Scientist: The target is a bacterial DUF6922 domain-containing protein, with the sequence MYKKFILKKIMKPILNKVLFWDIDYQSVDYEKHARFVIQRVLTRGNLEDWKELKRYYGKIKIKKEVIKIRYLDKKTLNFCIHFFNIKKEKFRCYNIEPSIRKLWNY

The starting minibinder is MKLTKKEKEALANAFFQKYKELGGSVSEAAKRASIDAATRYAKENFGDDKFDDEEDKEELYDEFMRDVN

The predicted pose of the binder on its target:
Amino acid sequence: MYKKFILKKIMKPILNKVLFWDIDYQSVDYEKHARFVIQRVLTRGNLEDWKELKRYYGKIKIKKEVIKIRYLDKKTLNFCIHFFNIKKEKFRCYNIEPSIRKLWNY
Amino acid sequence: MKLTKKEKEALANAFFQKYKELGGSVSEAAKRASIDAATRYAKENFGDDKFDDEEDKEELYDEFMRDVN
Repeated sequence: MYKKFILKKIMKPILNKVLFWDIDYQSVDYEKHARFVIQRVLTRGNLEDWKELKRYYGKIKIKKEVIKIRYLDKKTLNFCIHFFNIKKEKFRCYNIEPSIRKLWNY
Repeated sequence: MKLTKKEKEALANAFFQKYKELGGSVSEAAKRASIDAATRYAKENFGDDKFDDEEDKEELYDEFMRDVN
């Protein structure tokens, strides 16, 4: 294993603190809360946040996580579909959004 | 290009927001729309003559595309 991969893994992402205004920024566990961090950067991050996200997680892990996110707004979902080349039917957030069965269960 | 580092970062973010709005499209129409959005941003925030050269616009867009991918 190349030393650069080990160093990349050790260094925490340097993300805009504004993305985490509602929690303690220092308490974010980037391994345990990866999906939450990915969602925040995708919806509200700037280009530098996006570059940090790719550096820390890698595009493969980000691609695997985005399909598991429960809620993405339409703009962000559309971006993920095209950027990662994933069909919308693969996304949890698309499949959870209003289904006739969910509406009828009330 | 007369742009400061901070101004280049702001323009890169204008590209990024438009790129996401357009669904990550790389068509020539989407590229032009992104450049136009960044040009408007520059006029509103930096002045009319800071980002007006088409070669500079294409160069900065290409740099942004390398960064986003």

Colleague: All structures and outcomes here are computed, not measured, with each effect inferred by comparing predicted interfaces.

Scientist: The first round mutates the binder with p.Phe16Met and p.Tyr19Phe in helix 1 and p.Phe64Leu in helix 3. What happens?

Colleague: Predicted affinity is far lower. In the starting binder, Phe16 rests against the target's Asn46, Leu47 and Trp50, Tyr19 against its Phe79 and Phe83, and Phe64 against its Leu47. Losing two rings and a hydroxyl may loosen that fit, but the variant has no reliable placement to inspect.

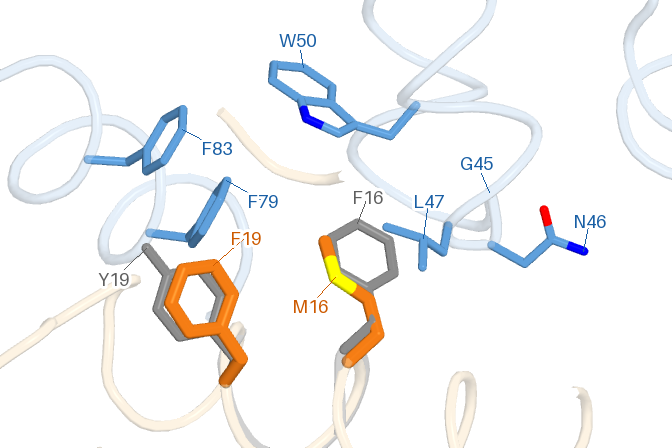
Binder mutations p.Phe16Met and p.Tyr19Phe near target Leu47, Trp50, Phe79 and Phe83, with old side chains gray, new ones orange and target residues blue. Throughout, dashed lines are the polar contacts of just the one model drawn; the text goes by what most predictions agree on, which may be fewer bonds.

Scientist: Back on the starting design, what about p.Lys20Arg in helix 1, with p.Phe64Tyr and p.Asp67Glu in helix 3?

Colleague: The modelled interface deteriorates. Lys20 lies against target Phe79 and hydrogen-bonds to the backbone of target Gly45; arginine extends that bonding to Leu42 and Thr43. Glu67 preserves Asp67's salt bridge to target Lys51. However, binder residues 64, 67 and 68 all give up most or all of their packing on target Leu47, which may outweigh the added bonds.

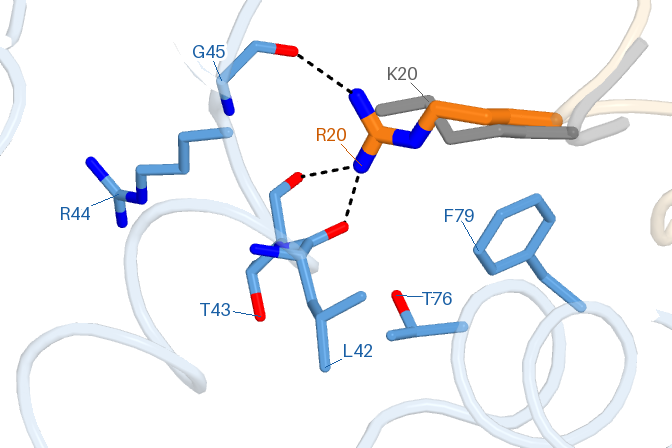
Binder p.Lys20Arg with target Leu42, Thr43, Gly45 and Phe79.

Scientist: And p.Ala12Phe in helix 1 with p.Asp67Asn?

Colleague: Predicted affinity is lower. Phe12 leans on target Leu47, which alanine only grazed, but binder Val68 loses that contact. Neutral Asn67 makes a hydrogen bond to target Lys51 in place of the salt bridge, plausibly a poorer match for a positive charge.

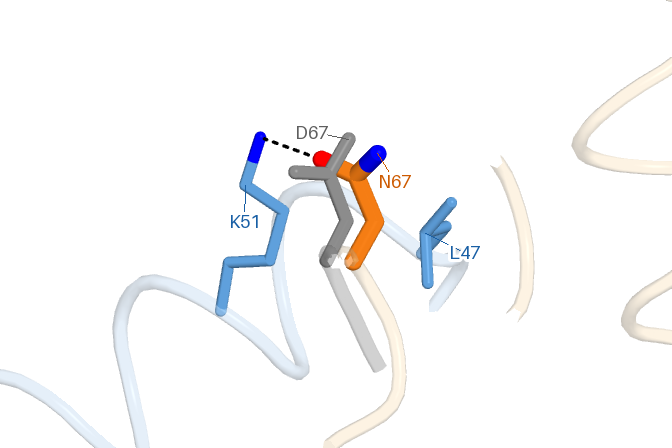
Binder p.Asp67Asn with target Leu47 and Lys51.

Scientist: How does helix 3 take p.Phe64Val, p.Asp67Gln and p.Val68Asp?

Colleague: The modelled interface deteriorates sharply. Val64 still reaches target Leu47, but Gln67 and Asp68 make no lasting contact. The salt bridge disappears, as do the hydrogen bonds from the binder's backbone here to target Trp50 and Lys54. A carboxylate probably fits badly where valine met a hydrophobic surface.

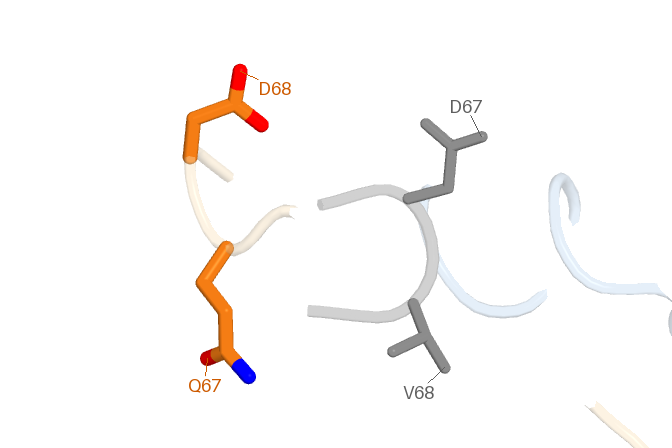
Binder p.Val68Asp and p.Asp67Gln, with the old binder laid onto the new pose and no target residue close enough to draw.

Scientist: Next come p.Tyr19Leu and p.Glu21Leu in helix 1, with p.Asp67Gly.

Colleague: Predicted affinity drops. Leu21 settles against target Lys75, which glutamate hardly reached, but Leu19 holds only Phe79 of the target's Phe79 and Phe83 pair. Gly67 keeps its backbone bond to target Lys54 but has no side chain for Leu47 or Lys51. Either loss could matter.

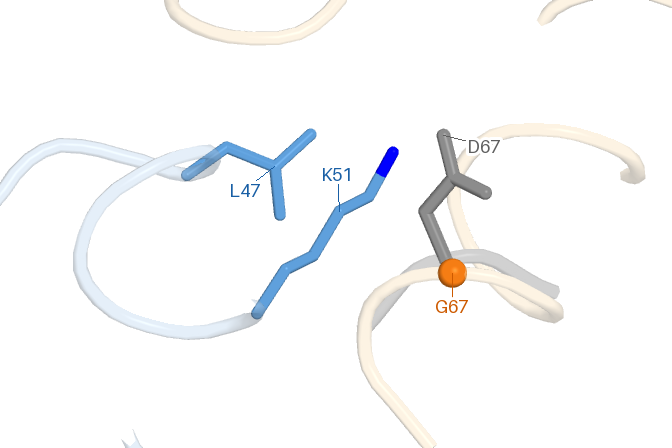
Binder p.Asp67Gly with target Leu47 and Lys51.

Scientist: What do p.Lys20Asn, p.Glu21Tyr and p.Val68Ser do?

Colleague: They leave predicted affinity much lower, and the binder's position is uncertain. Asparagine may be too short to bridge target Gly45 and Phe79 as lysine does, and serine offers target Leu47 less hydrophobic surface than valine. Tyrosine's effect beside target Lys75 is unknown.

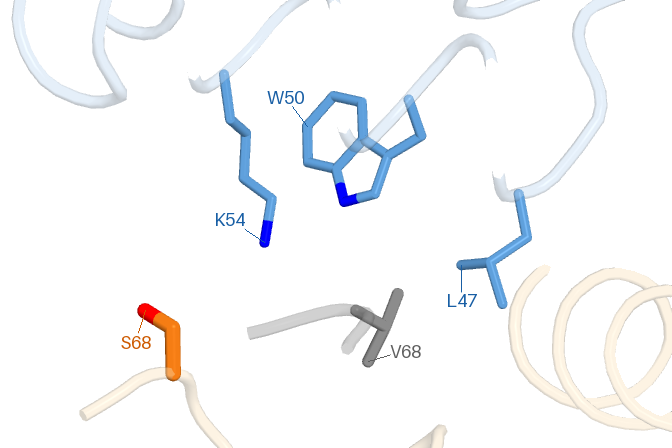
Binder p.Val68Ser, laid onto the earlier design's pose, with target Leu47, Trp50 and Lys54.

Scientist: Suppose we combine p.Phe16Leu and p.Lys20Tyr with p.Gly24Trp, in the loop after helix 1.

Colleague: The modelled interface deteriorates severely, leaving no trustworthy arrangement. This removes Phe16's ring beside target Trp50 and Lys20's amine beside target Gly45, and puts great bulk where glycine just brushed target Phe79. Their effects cannot be separated.

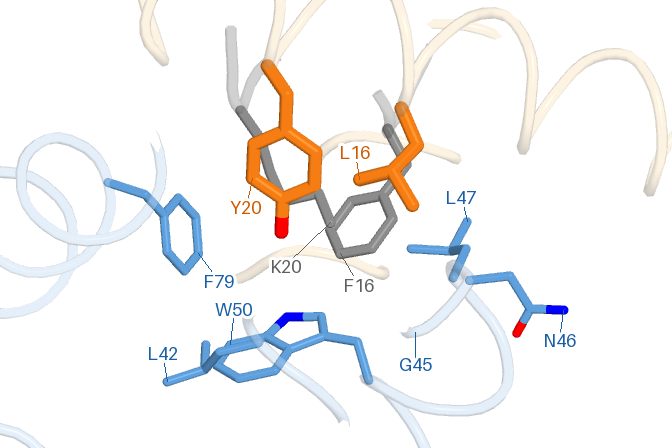
Binder p.Phe16Leu and p.Lys20Tyr with target Gly45, Leu47, Trp50 and Phe79.

Scientist: What about p.Glu9Lys in helix 1 with p.Gly24Ala?

Colleague: Predicted affinity is higher, making this the best design so far. Ala24's methyl nestles against target Phe79, His82 and Phe83, apparently filling space that glycine left empty. Glu9 had no stable partner, whereas Lys9 lies against target Glu48; the charges are complementary, although no salt bridge is predicted. Either mutation could be responsible, and the gain comes despite binder Asn13 losing its packing on target Asn46, and Asp67 on Leu47.

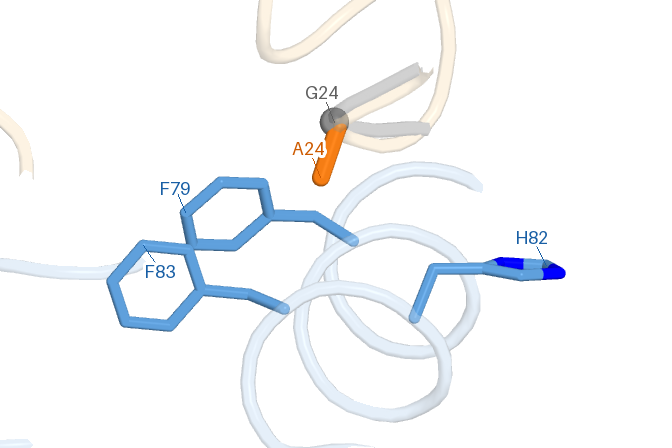
Binder p.Gly24Ala with target Phe79, His82 and Phe83.

Scientist: Carrying both forward, what happens with p.Asn13Asp in helix 1 and p.Ala24Thr?

Colleague: Predicted affinity falls steeply. Asp13 meets target Asn46 but lacks Asn13's hydrogen bond to the target's Leu47 backbone. Thr24 and binder Tyr19 both lose target Phe83, and binder Lys20 loses its bond to Gly45, though some packing appears elsewhere. Branched threonine may crowd the aromatic patch.

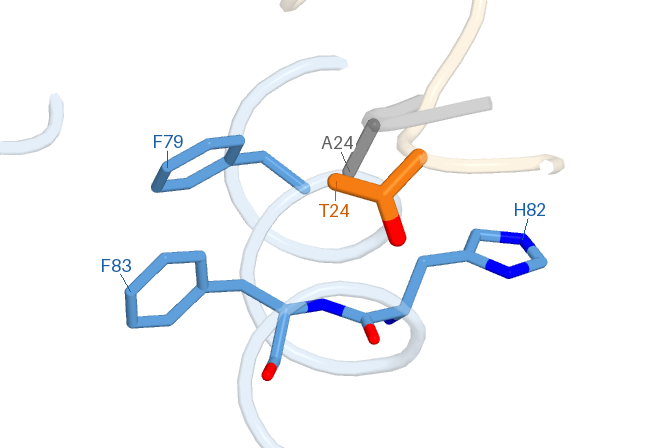
Binder p.Ala24Thr with target Phe79, His82 and Phe83.

Scientist: And p.Lys8Arg in helix 1, with p.Phe51Leu in a binder loop?

Colleague: The modelled interface is essentially unchanged, and neither mutation is kept. Both positions lack a persistent contact with the target before and after, which probably explains the tolerance.

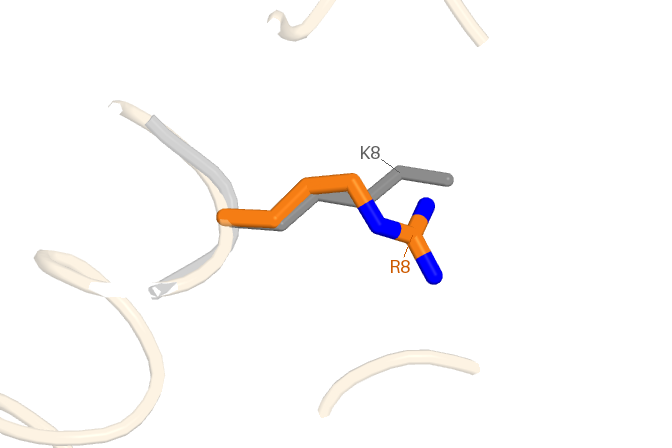
Binder p.Lys8Arg, with no target residue close enough to draw.

Scientist: Now take p.Ala12Met, p.Asn13Phe and p.Val68Leu.

Colleague: Predicted affinity is far lower, with no dependable binding geometry. All three enlarge side chains near target Leu47, so crowding is possible. Phenylalanine also cannot make Asn13's hydrogen bond to that residue's backbone.

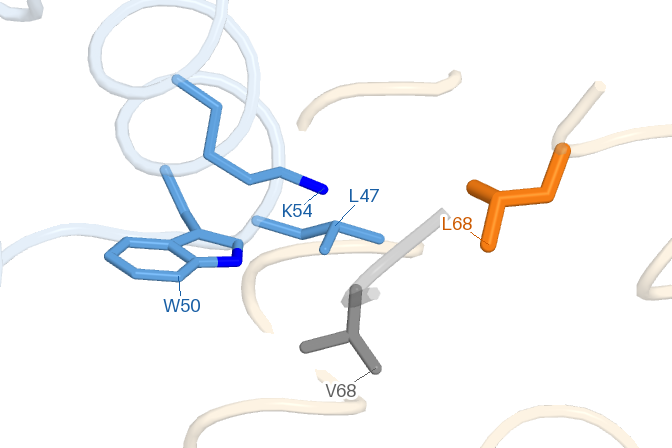
Binder p.Val68Leu, laid onto the earlier design's pose, with target Leu47, Trp50 and Lys54.

Scientist: What about p.Asn13Asp again, with p.Phe15Met in helix 1 and p.Ala33Glu in helix 2?

Colleague: The modelled interface improves, and all three are carried into the best design so far. Asp13 keeps the bond to the target's Leu47 backbone and adds packing on Asn46; a carboxylate is a good acceptor for a backbone NH. Binder Gln17 gains a bond to the target's Gly45 backbone, and Asp67 returns to Leu47 as Val68 leaves it. Positions 15 and 33 make no regular target contact either way, but could act indirectly.

Scientist: Does that say anything about the earlier round with Asp13?

Colleague: It points toward Thr24 as the liability there, although aspartate is never tested alone.

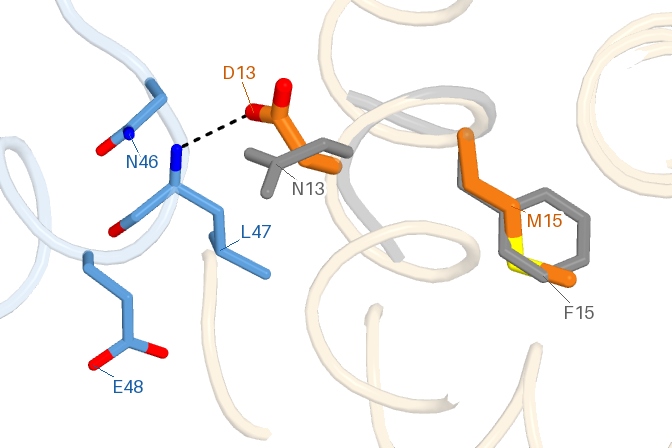
Binder p.Asn13Asp and p.Phe15Met with target Asn46, Leu47 and Glu48.

Scientist: From there, how do p.Asp13His and p.Lys20Ile fare?

Colleague: Predicted affinity is lower. His13 still touches target Asn46, and Ile20 sits against target Lys75 and Phe79. But the hydrogen bonds from binder positions 13, 17 and 20 to the target's backbone all vanish, suggesting that packing alone is a poor substitute.

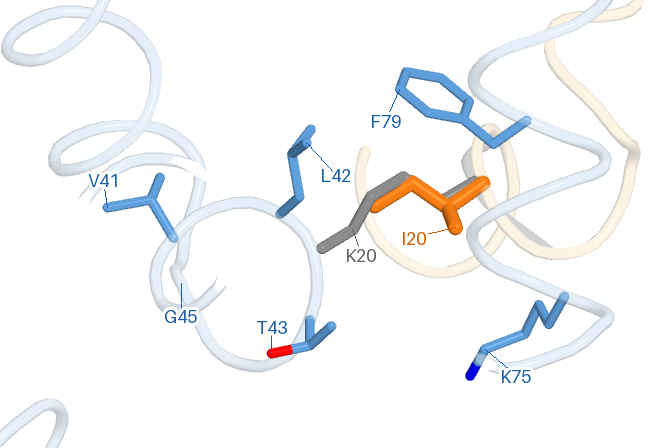
Binder p.Lys20Ile with target Gly45, Lys75 and Phe79.

Scientist: What comes of p.Tyr19Trp and p.Val68Phe?

Colleague: The modelled interface deteriorates greatly. Trp19 retains target Phe79 and Phe83, while Phe68 keeps its backbone bonds and adds packing on target Leu47, Trp50, Phe79 and Phe83. Yet binder Lys20 loses its bond to Gly45, Ala24 loses His82 and Asp67 loses Leu47. The larger rings may prop the surfaces apart, despite their own contacts.

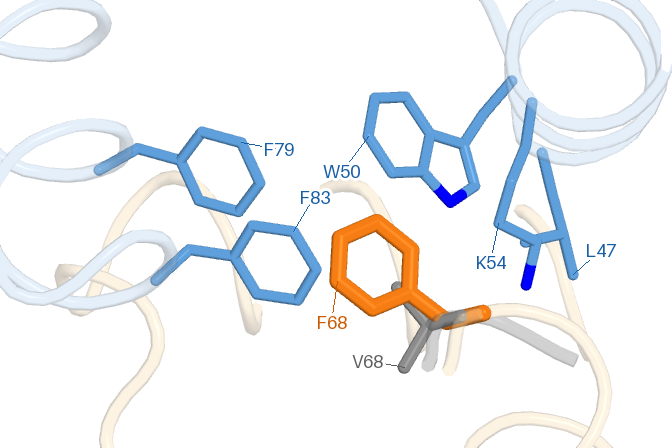
Binder p.Val68Phe with target Leu47, Trp50, Phe79 and Phe83.

Scientist: And p.Ala24Phe with p.Asn69Glu, at the binder's C-terminus?

Colleague: Predicted affinity is much lower, and the binder shifts. Phe24 lies against target Lys75 and Phe79, giving up His82 and Phe83, while residue 69's backbone bond moves from target Lys59 to Lys54. Binder Asp13, Gln17 and Tyr19 lose their contacts with Asn46, Gly45 and Phe83, respectively. The ring seems too big for alanine's niche.

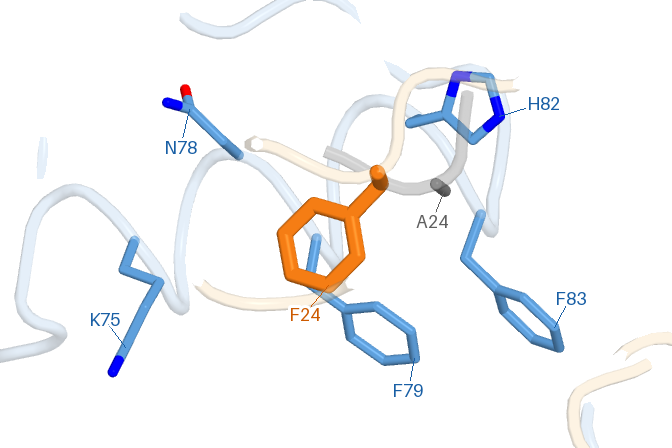
Binder p.Ala24Phe with target Lys75, Phe79, His82 and Phe83.

Scientist: What if p.Ala24Phe is paired with p.Ala12Asn?

Colleague: Again the modelled interface deteriorates sharply. Asn12 makes fuller contact with target Leu47 than alanine, but Phe24 trades target His82 and Phe83 for Lys75 and Thr76. Binder Gln17 and Tyr19 suffer the same losses as before, and the repetition implicates Phe24.

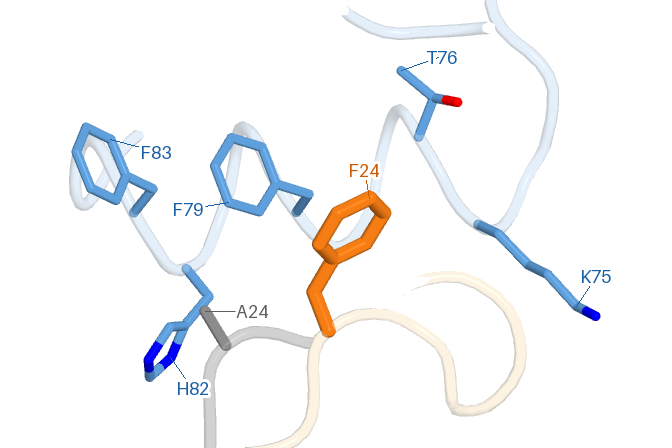
Binder p.Ala24Phe with target Lys75, Thr76, Phe79, His82 and Phe83.

Scientist: What about p.Ala12Glu, p.Lys20Gln and p.Ala24Ile?

Colleague: Predicted affinity plunges, and no credible placement emerges. Glu12 would put a charge beside target Leu47, Gln20 lacks the reach of lysine toward target Gly45, and branched Ile24 may crowd the aromatic patch. These explanations remain conjectural.

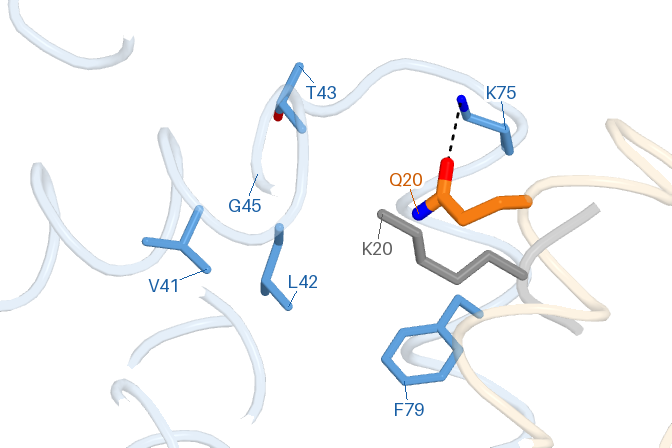
Binder p.Lys20Gln with target Gly45, Lys75 and Phe79.

Scientist: Which design is best overall?

Colleague: The one combining p.Glu9Lys, p.Asn13Asp, p.Phe15Met, p.Gly24Ala and p.Ala33Glu. Its interface is confidently modelled, and its predicted affinity is far higher than the starting design's. Its sequence is MKLTKKEKKALADAMFQKYKELGASVSEAAKRESIDAATRYAKENFGDDKFDDEEDKEELYDEFMRDVN

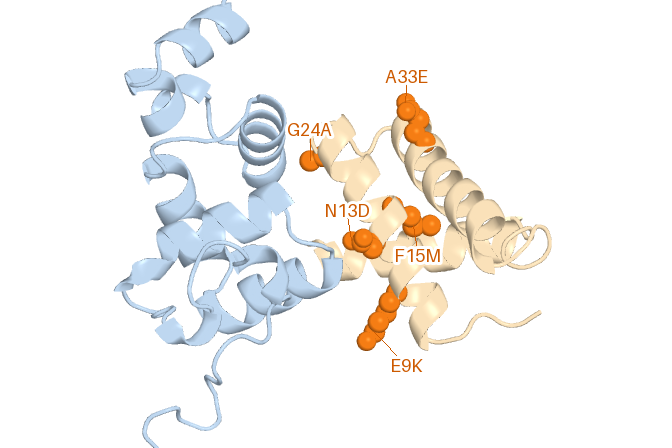
The final complex, with the target pale blue, the binder pale orange and side chains that differ from the start as orange spheres.

Scientist: So what does this target want from a binder?

Colleague: The predictions favor closely fitted hydrophobic packing supported by hydrogen bonds, though mutations are always tested in groups. Binder Phe16 and Phe64 cover target Leu47, with Phe16 also reaching Trp50. The target's Phe79, His82 and Phe83 patch suits tyrosine at binder position 19 and a small methyl at 24. Binder Asp13, Gln17 and Lys20 supply polar groups for the target's backbone at Gly45 and Leu47. Charges are best matched, with binder Lys9 near target Glu48 and Asp67 paired with target Lys51, while the backbone of binder residues 67 to 69 bonds to target Trp50, Lys54 and Lys59.

The predictions argue against anything larger than alanine at 24, replacing Val68 with bulkier or polar residues, and giving up Phe16, Lys20 or Asp67. Extra local contacts are best avoided when they cost established ones elsewhere.